# Shaping a nanobody against the IAA19 PB1 domain

The binder covers a surface of strands, loops and helix on the PB1 domain of Arabidopsis thaliana auxin-responsive protein IAA19, where acidic side chains lie beside nonpolar ones. Every structure and outcome here is a computational prediction, and none comes from an assay.

Target sequence: LGYVKVSMDGVPYLRKMDLGSSQGYDDLAFALDKLFGFRGIGVALKDGDNCEYVTIYEDKDGDWMLAGDVPWGMFLESCKRLRIMKRSD

Starting nanobody: QVQLQESGGGLVQAGGSLRLSCAASGRTDSVKYYAWFRQTPGKEREFVAAISSDGDRTLYADSVKGRLTISRGNAKNTVSLQMNVLKPDDTAVYYCAAIVKRFLRSEWYWGQGTQVTVSS

The two are predicted to dock like this:
């Protein structure tokens, strides 16, 4: 547990957040919206297929994974950093 | 594509032990995680435990820590769940799952489930 770096496509700065202070993906969605001032991040975390952004993370194996795809505990244990990625279309 | 077959379920008295097994077949070389979930009627599936494909990392739900142990089996492509000090609250259908990474998205494969019943 600890702070992870969070980036967002199209934003020139990085933020940091303490994942241990979140109690699940709903809390994460709220925290990400707060960090970047966009309401759409929370929706994208829950339903990425219909949103401009998807939230992905790099795990301990170096794989990029979709946030929300695995149980919260697995995400929390393995996450090294987060990226709010703009969907290409 | 991954196929999963659970076994080892049954009836056991409170305080007893049971060992569940999950045999995986198909494209198992692409599996990133194996996991156990459980479900009681009228409730959502609950995460129980997960293990990385290489067996090096394990994770447990708080409700089962210290009592349940996930491990890779000695047999090829197997995953086990050792269940000790069982409680009536552990009564559920237990499902084996395999998580396969495809690009960014994960694909989930599920077994048919095996019933565990813990009597007082």
């Amino acid at each position: 547990l600890g702070y992870v770096k969070v980036s967002m496509d199209g934003v020139p700065y990085l933020r940091k957040m303490d994942l241990g202070s979140s109690q699940g993906y709903d809390d994460l969605a709220f925290a990400l919206d707060k960090l970047f001032g966009f309401r759409g991040i929370g929706v994208a975390l829950k339903d990425g297929d219909n949103c401009e952004y998807v939230t992905i993370y790099e795990d301990k194996d170096g794989d990029w994974m979709l946030a929300g795809d695995v149980p919260w505990g697995m995400f929390l244990e393995s996450c090294k950093r987060l990226r709010i990625m703009k969907r290409s279309d | 594509q991954v196929q999963l077959q659970e076994s080892g379920g049954g009836l056991v008295q409170a305080g007893g032990s049971l060992r569940l097994s999950c045999a995986a077949s198909g494209r198992t070389d692409s599996v990133k995680y194996y996991a156990w979930f459980r479900q009681t009627p009228g409730k959502e599936r609950e995460f129980v435990a997960a293990i990385s494909s290489d067996g090096d990392r394990t994770l447990y739900a708080d409700s089962v820590k210290g009592r349940l142990t996930i491990s890779r089996g000695n047999a090829k492509n197997t995953v086990s769940l050792q269940m000790n000090v069982l409680k009536p609250d552990d009564t559920a259908v237990y499902y084996c799952a395999a998580i396969v990474k495809r690009f960014l998205r994960s694909e989930w494969y599920w077994g048919q489930g095996t019933q565990v019943t813990v009597s007082s």

Numbering runs sequentially along each chain rather than by an antibody scheme. Residues belong to the binder unless marked as the target's. Each step mutates the incumbent, the best design so far.

## Step 1

Are K32W and K101L together favourable or unfavourable for binding?

Prediction: Strongly unfavourable. K32 in CDR1 forms salt bridges with target D59, D61 and D63, while K101 in CDR3 hydrogen-bonds to the backbone of target W64. The variant cannot be placed reliably, plausibly because it removes positive charge facing an acidic patch.

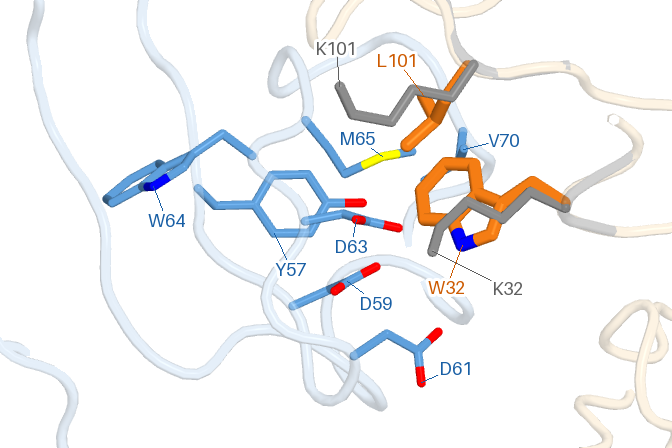
K32W and K101L are overlaid on the earlier pose, old side chains gray and new ones orange, with target residues including D59, D61, D63 and W64 in blue. The close-ups each come from a single predicted structure, whose polar contacts are dashed; some don't hold up in repeat predictions, and the text doesn't count them.

## Step 2

How does R57H look for binding?

Prediction: Unremarkable, with binding about unchanged. This CDR2 position trades salt bridges with target D61 and E77 for a hydrogen bond and packing with target D61. The arginine seems dispensable, but the incumbent stays.

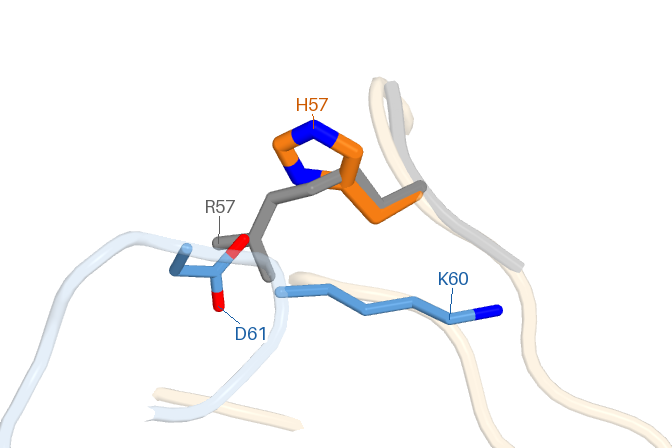
R57H appears beside target K60 and D61, with the old binder overlaid on the new pose.

## Step 3

In which direction, if any, does G55T move binding?

Prediction: Upward; binding improves. Glycine in CDR2 makes no consistent contact, whereas threonine rests against target D61 and hydrogen-bonds to it. A hydroxyl suits that carboxylate, although contacts also shift elsewhere, with Y33 gaining a hydrogen bond to target D59. G55T is carried forward.

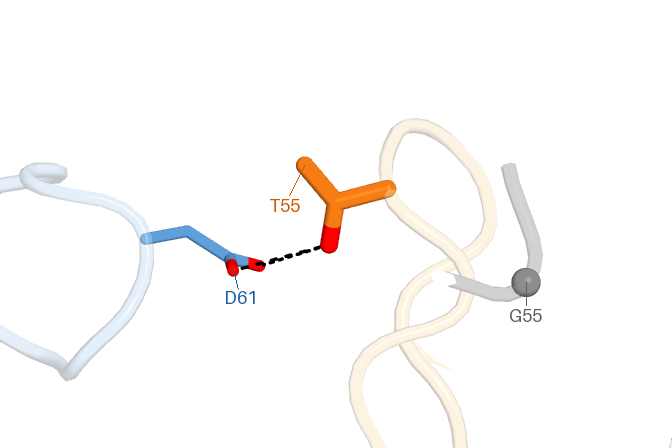
G55T appears beside target D61, with the old binder overlaid on the new pose.

## Step 4

What do T55I and F103Y do to binding?

Prediction: They weaken it. Isoleucine cannot keep threonine's hydrogen bond to target D61, and S52 loses its own. Position 103 in CDR3 only grazes target W64 either way, so the lost bonds are the likelier cause.

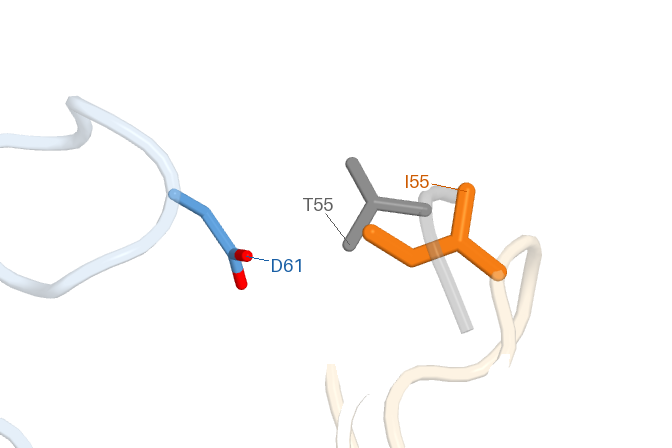
T55I is shown with target D61.

## Step 5

Is R57H with S106A favourable or unfavourable for binding?

Prediction: Favourable. H57 still lies against target K60 and replaces a salt bridge to target D61 with a hydrogen bond. In CDR3, A106 keeps the backbone bond to target D69 but loses serine's side-chain bond, while W108 gains one to that residue's backbone. These exchanges do not clearly explain the gain. Both mutations join the incumbent.

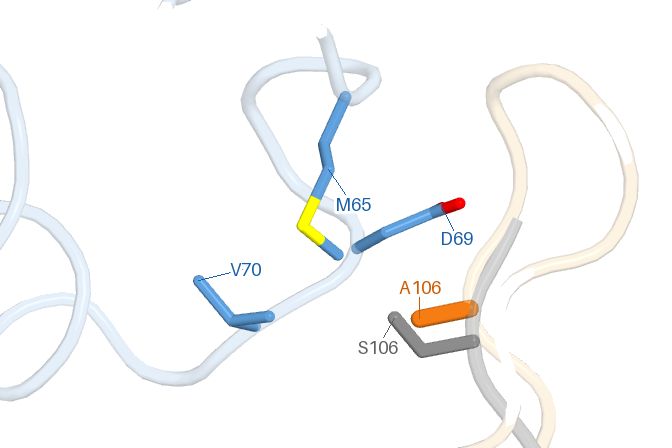
S106A is shown with target M65, D69 and V70.

## Step 6

How do L104V and A106K look for binding?

Prediction: Very poor; binding deteriorates sharply. L104 in CDR3 nestles against target I56 and W64 and pairs backbone to backbone with target L66. The shorter valine loses these contacts. K106 adds packing on target D69, but K101 loses its bond to target W64, suggesting a disturbed loop.

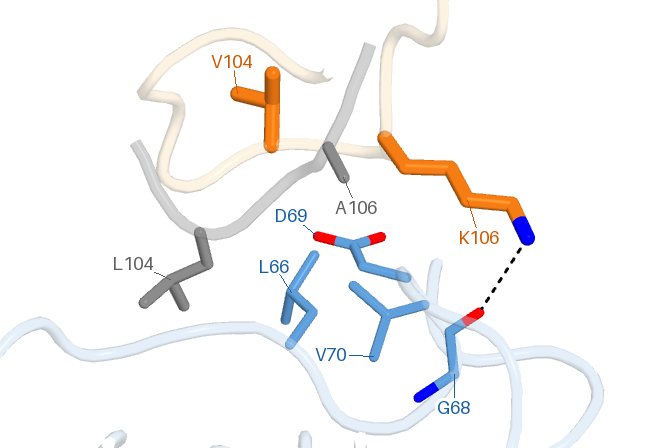
L104V and A106K appear near target L66 and D69, with the old binder overlaid on the new pose.

## Step 7

Which way, if any, does binding move with R105Y and A106K?

Prediction: Steeply downward. R105 in CDR3 lies against target L66 and forms a salt bridge with target D69, while tyrosine only brushes them. K106 meets target M65 and D69, but K101 and L104 lose their bonds to the target backbone. Moving the positive charge along the loop apparently fails to compensate.

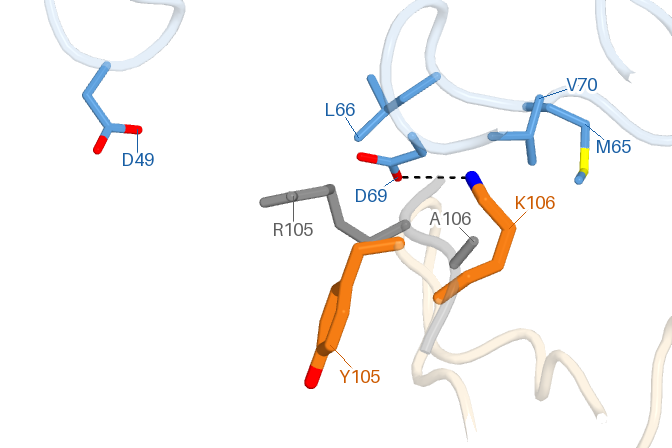
R105Y and A106K are shown with target M65, L66 and D69.

## Step 8

What do L104I and A106R do to binding?

Prediction: They weaken it. I104 loses leucine's packing and its backbone bond to target L66. R106 now bonds to the backbone of target W64 while K101 lets go of it, so the long arginine may displace an existing anchor.

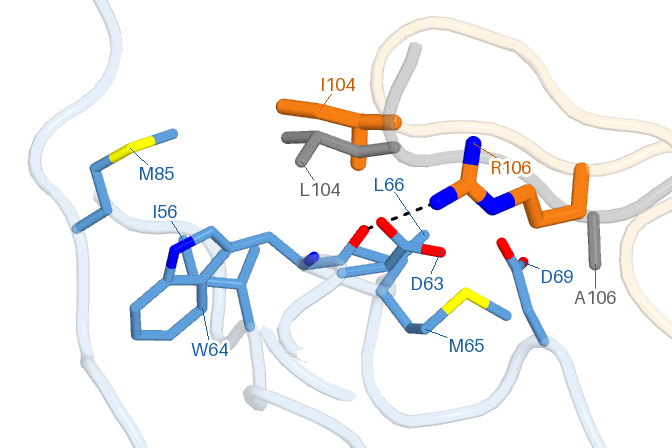
L104I and A106R are shown with target I56, W64, L66 and D69.

## Step 9

Are T55R and L104F together favourable or unfavourable for binding?

Prediction: Neither; they look neutral. F104 keeps leucine's contacts and spreads onto target M65, L66 and M85, while R55 gives up the hydrogen bond to target D61. A gain and a loss may cancel. The incumbent stays.

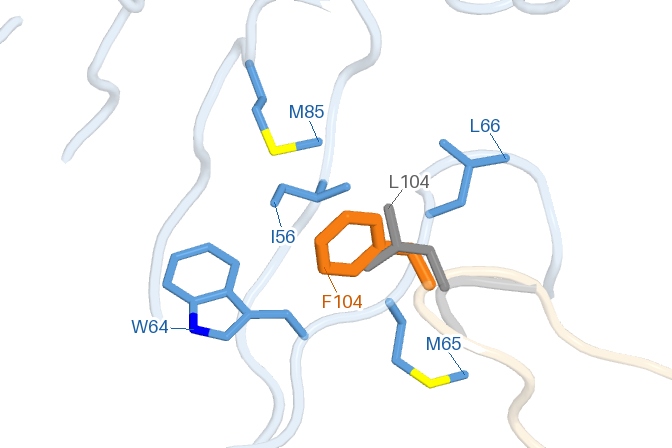
L104F is shown with target I56, W64, M65, L66 and M85.

## Step 10

How do Y33F and A50V look for binding?

Prediction: Very poor, with a large decline. F33 in CDR1 still leans on target M74 but lacks the hydroxyl that bonds to target D59. Position 50 in CDR2 hardly reaches target M74 before or after. The missing hydroxyl is a plausible cause, though valine's bulk could also matter.

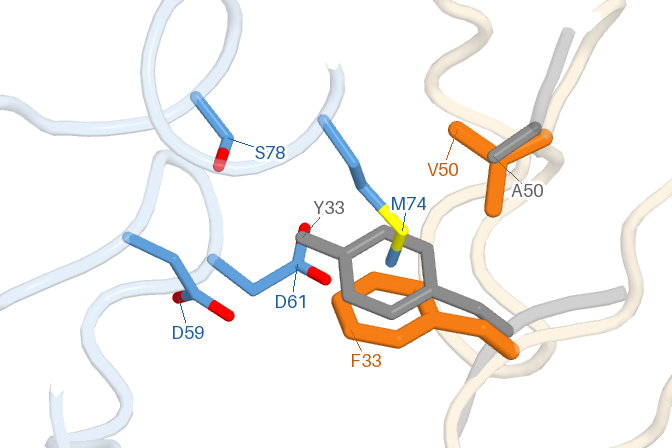
Y33F and A50V are shown with target D59 and M74.

## Step 11

In which direction, if any, do S52T and L104M shift binding?

Prediction: Downward. M104 preserves leucine's contacts and adds target M65 and M85, but T52 in CDR2 loses serine's hydrogen bond to target D61. The added methyl may keep the hydroxyl from lining up.

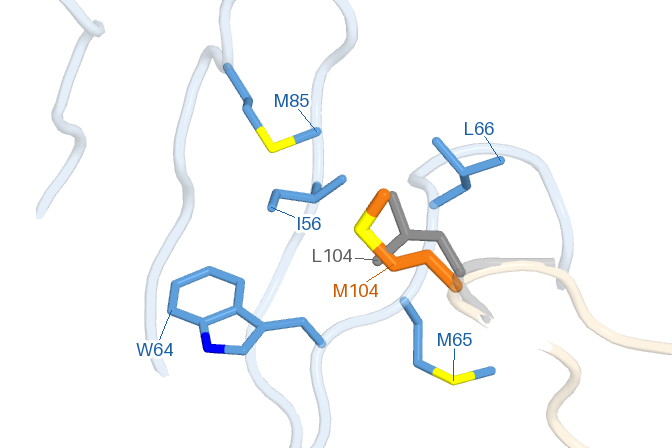
L104M is shown with target I56, W64, M65 and M85.

## Step 12

What do Y33R and R105G do to binding?

Prediction: They weaken it greatly. R33 replaces tyrosine's hydrogen bond with salt bridges to target D59 and D61, but T55 loses its bond to the latter. G105 gives up packing on target L66 and the salt bridge to target D69, and may loosen CDR3.

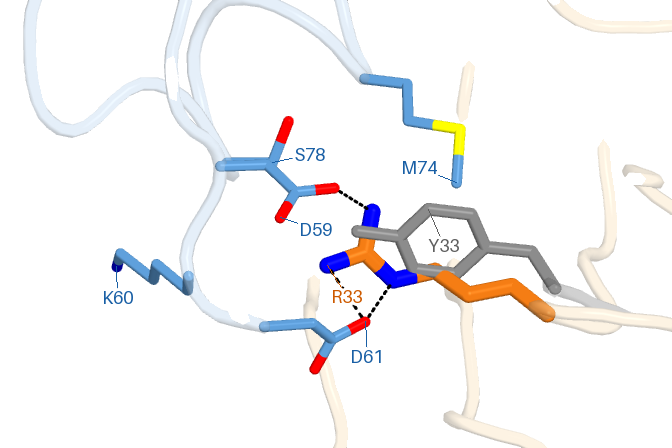
Y33R is shown with target D59, D61 and M74.

## Step 13

Is Y33L with H57W favourable or unfavourable for binding?

Prediction: Unfavourable. W57 retains histidine's contacts and adds packing on target D61. L33 loses the bond to target D59 and most contact with target M74, while S52 loses its bond to target D61. Those losses probably outweigh the larger ring.

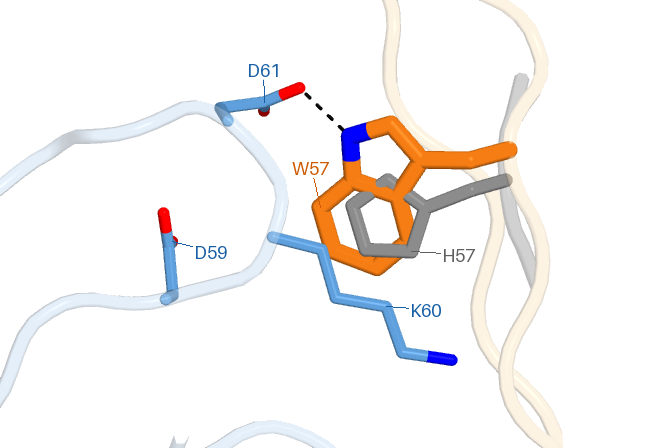
H57W is shown with target D59, K60 and D61.

## Step 14

How do T55V and R105M look for binding?

Prediction: Poor; binding deteriorates. Both replacements roughly preserve shape while removing polar groups. The hydrogen bond to target D61 and the salt bridge to target D69 disappear, suggesting that these carboxylates need more than a fitting shape.

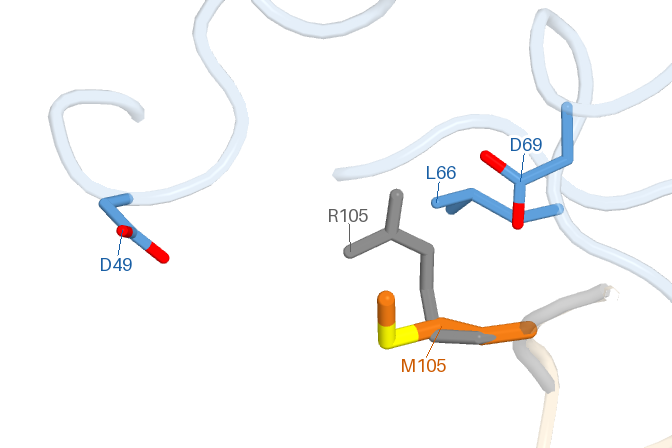
R105M is shown with target D49, L66 and D69.

## Step 15

Which way, if any, does binding move with K32R and R105S?

Prediction: Sharply downward. R32 keeps lysine's salt bridges but loses packing on target M65. S105 is short and uncharged, and forfeits both the salt bridge to target D69 and packing on target L66. That looks like the greater loss, though neither mutation is tested alone.

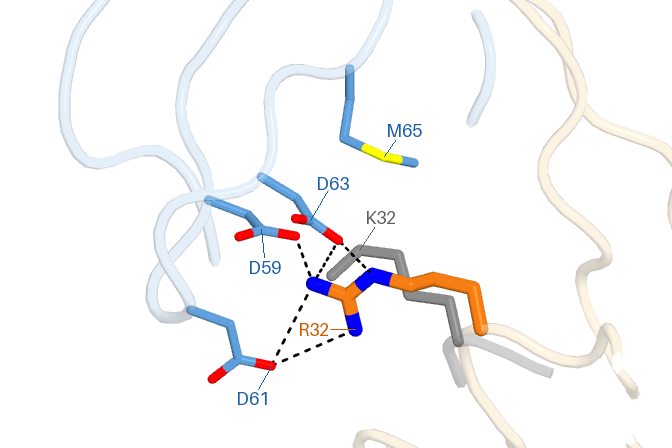
K32R is shown with target D59, D61, D63 and M65.

## Step 16

What do L104I and W108L do to binding?

Prediction: They strengthen it. I104 leaves target I56 but sits against target W64, M65 and L66, keeping the backbone bond it lacks alongside A106R. L108 in CDR3 still covers target V70 and P71 without tryptophan's bond to target D69, and I99 now reaches target M74. The loop may fit better as a whole. Both mutations are kept.

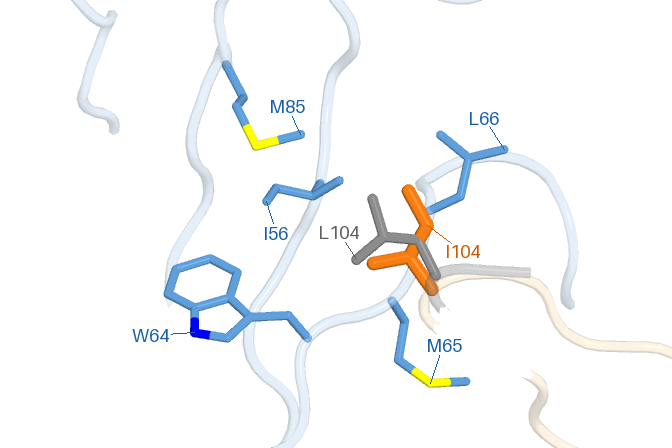
L104I is shown with target I56, W64, M65 and L66.

## Which design comes out on top?

The overall best carries G55T, R57H, L104I, S106A and W108L. It is predicted to bind far better than the start, with a confidently modelled interface.

Final sequence: QVQLQESGGGLVQAGGSLRLSCAASGRTDSVKYYAWFRQTPGKEREFVAAISSDTDHTLYADSVKGRLTISRGNAKNTVSLQMNVLKPDDTAVYYCAAIVKRFIRAELYWGQGTQVTVSS

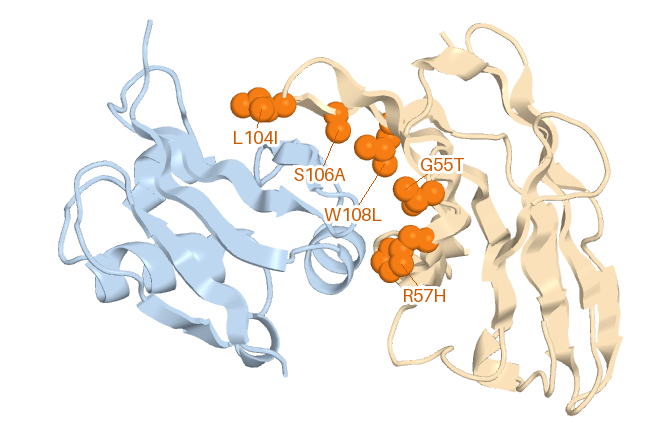
The final complex shows the target in pale blue and the binder in pale orange, with side chains that differ from the start as orange spheres.

## What does this target want from a binder?

The predictions favor positive charges and hydrogen-bond donors facing the target's acids. K32 meets target D59, D61 and D63, the Y33 hydroxyl meets target D59, the small hydroxyl side chains S52 and T55 meet target D61, and R105 meets target D69. Position 57 accommodates histidine as well as arginine.

They also favor a CDR3 held against the target backbone, with K101 bonding to target W64 and a nonpolar residue at 104 pairing with target L66. Alanine suits 106, and leucine at 108 covers target V70 and P71 alongside I104. Y33 and framework F37 and F47 supply aromatic packing around target M74.

The predictions argue against replacing Y33 or R105, making K32 and K101 nonpolar together, placing a nonpolar side chain at 55, or putting a long basic one at 106. These warnings come from paired mutations, so individual blame is uncertain. L104I, which appears in both a predicted loss and a predicted gain, shows how much the partner mutation matters.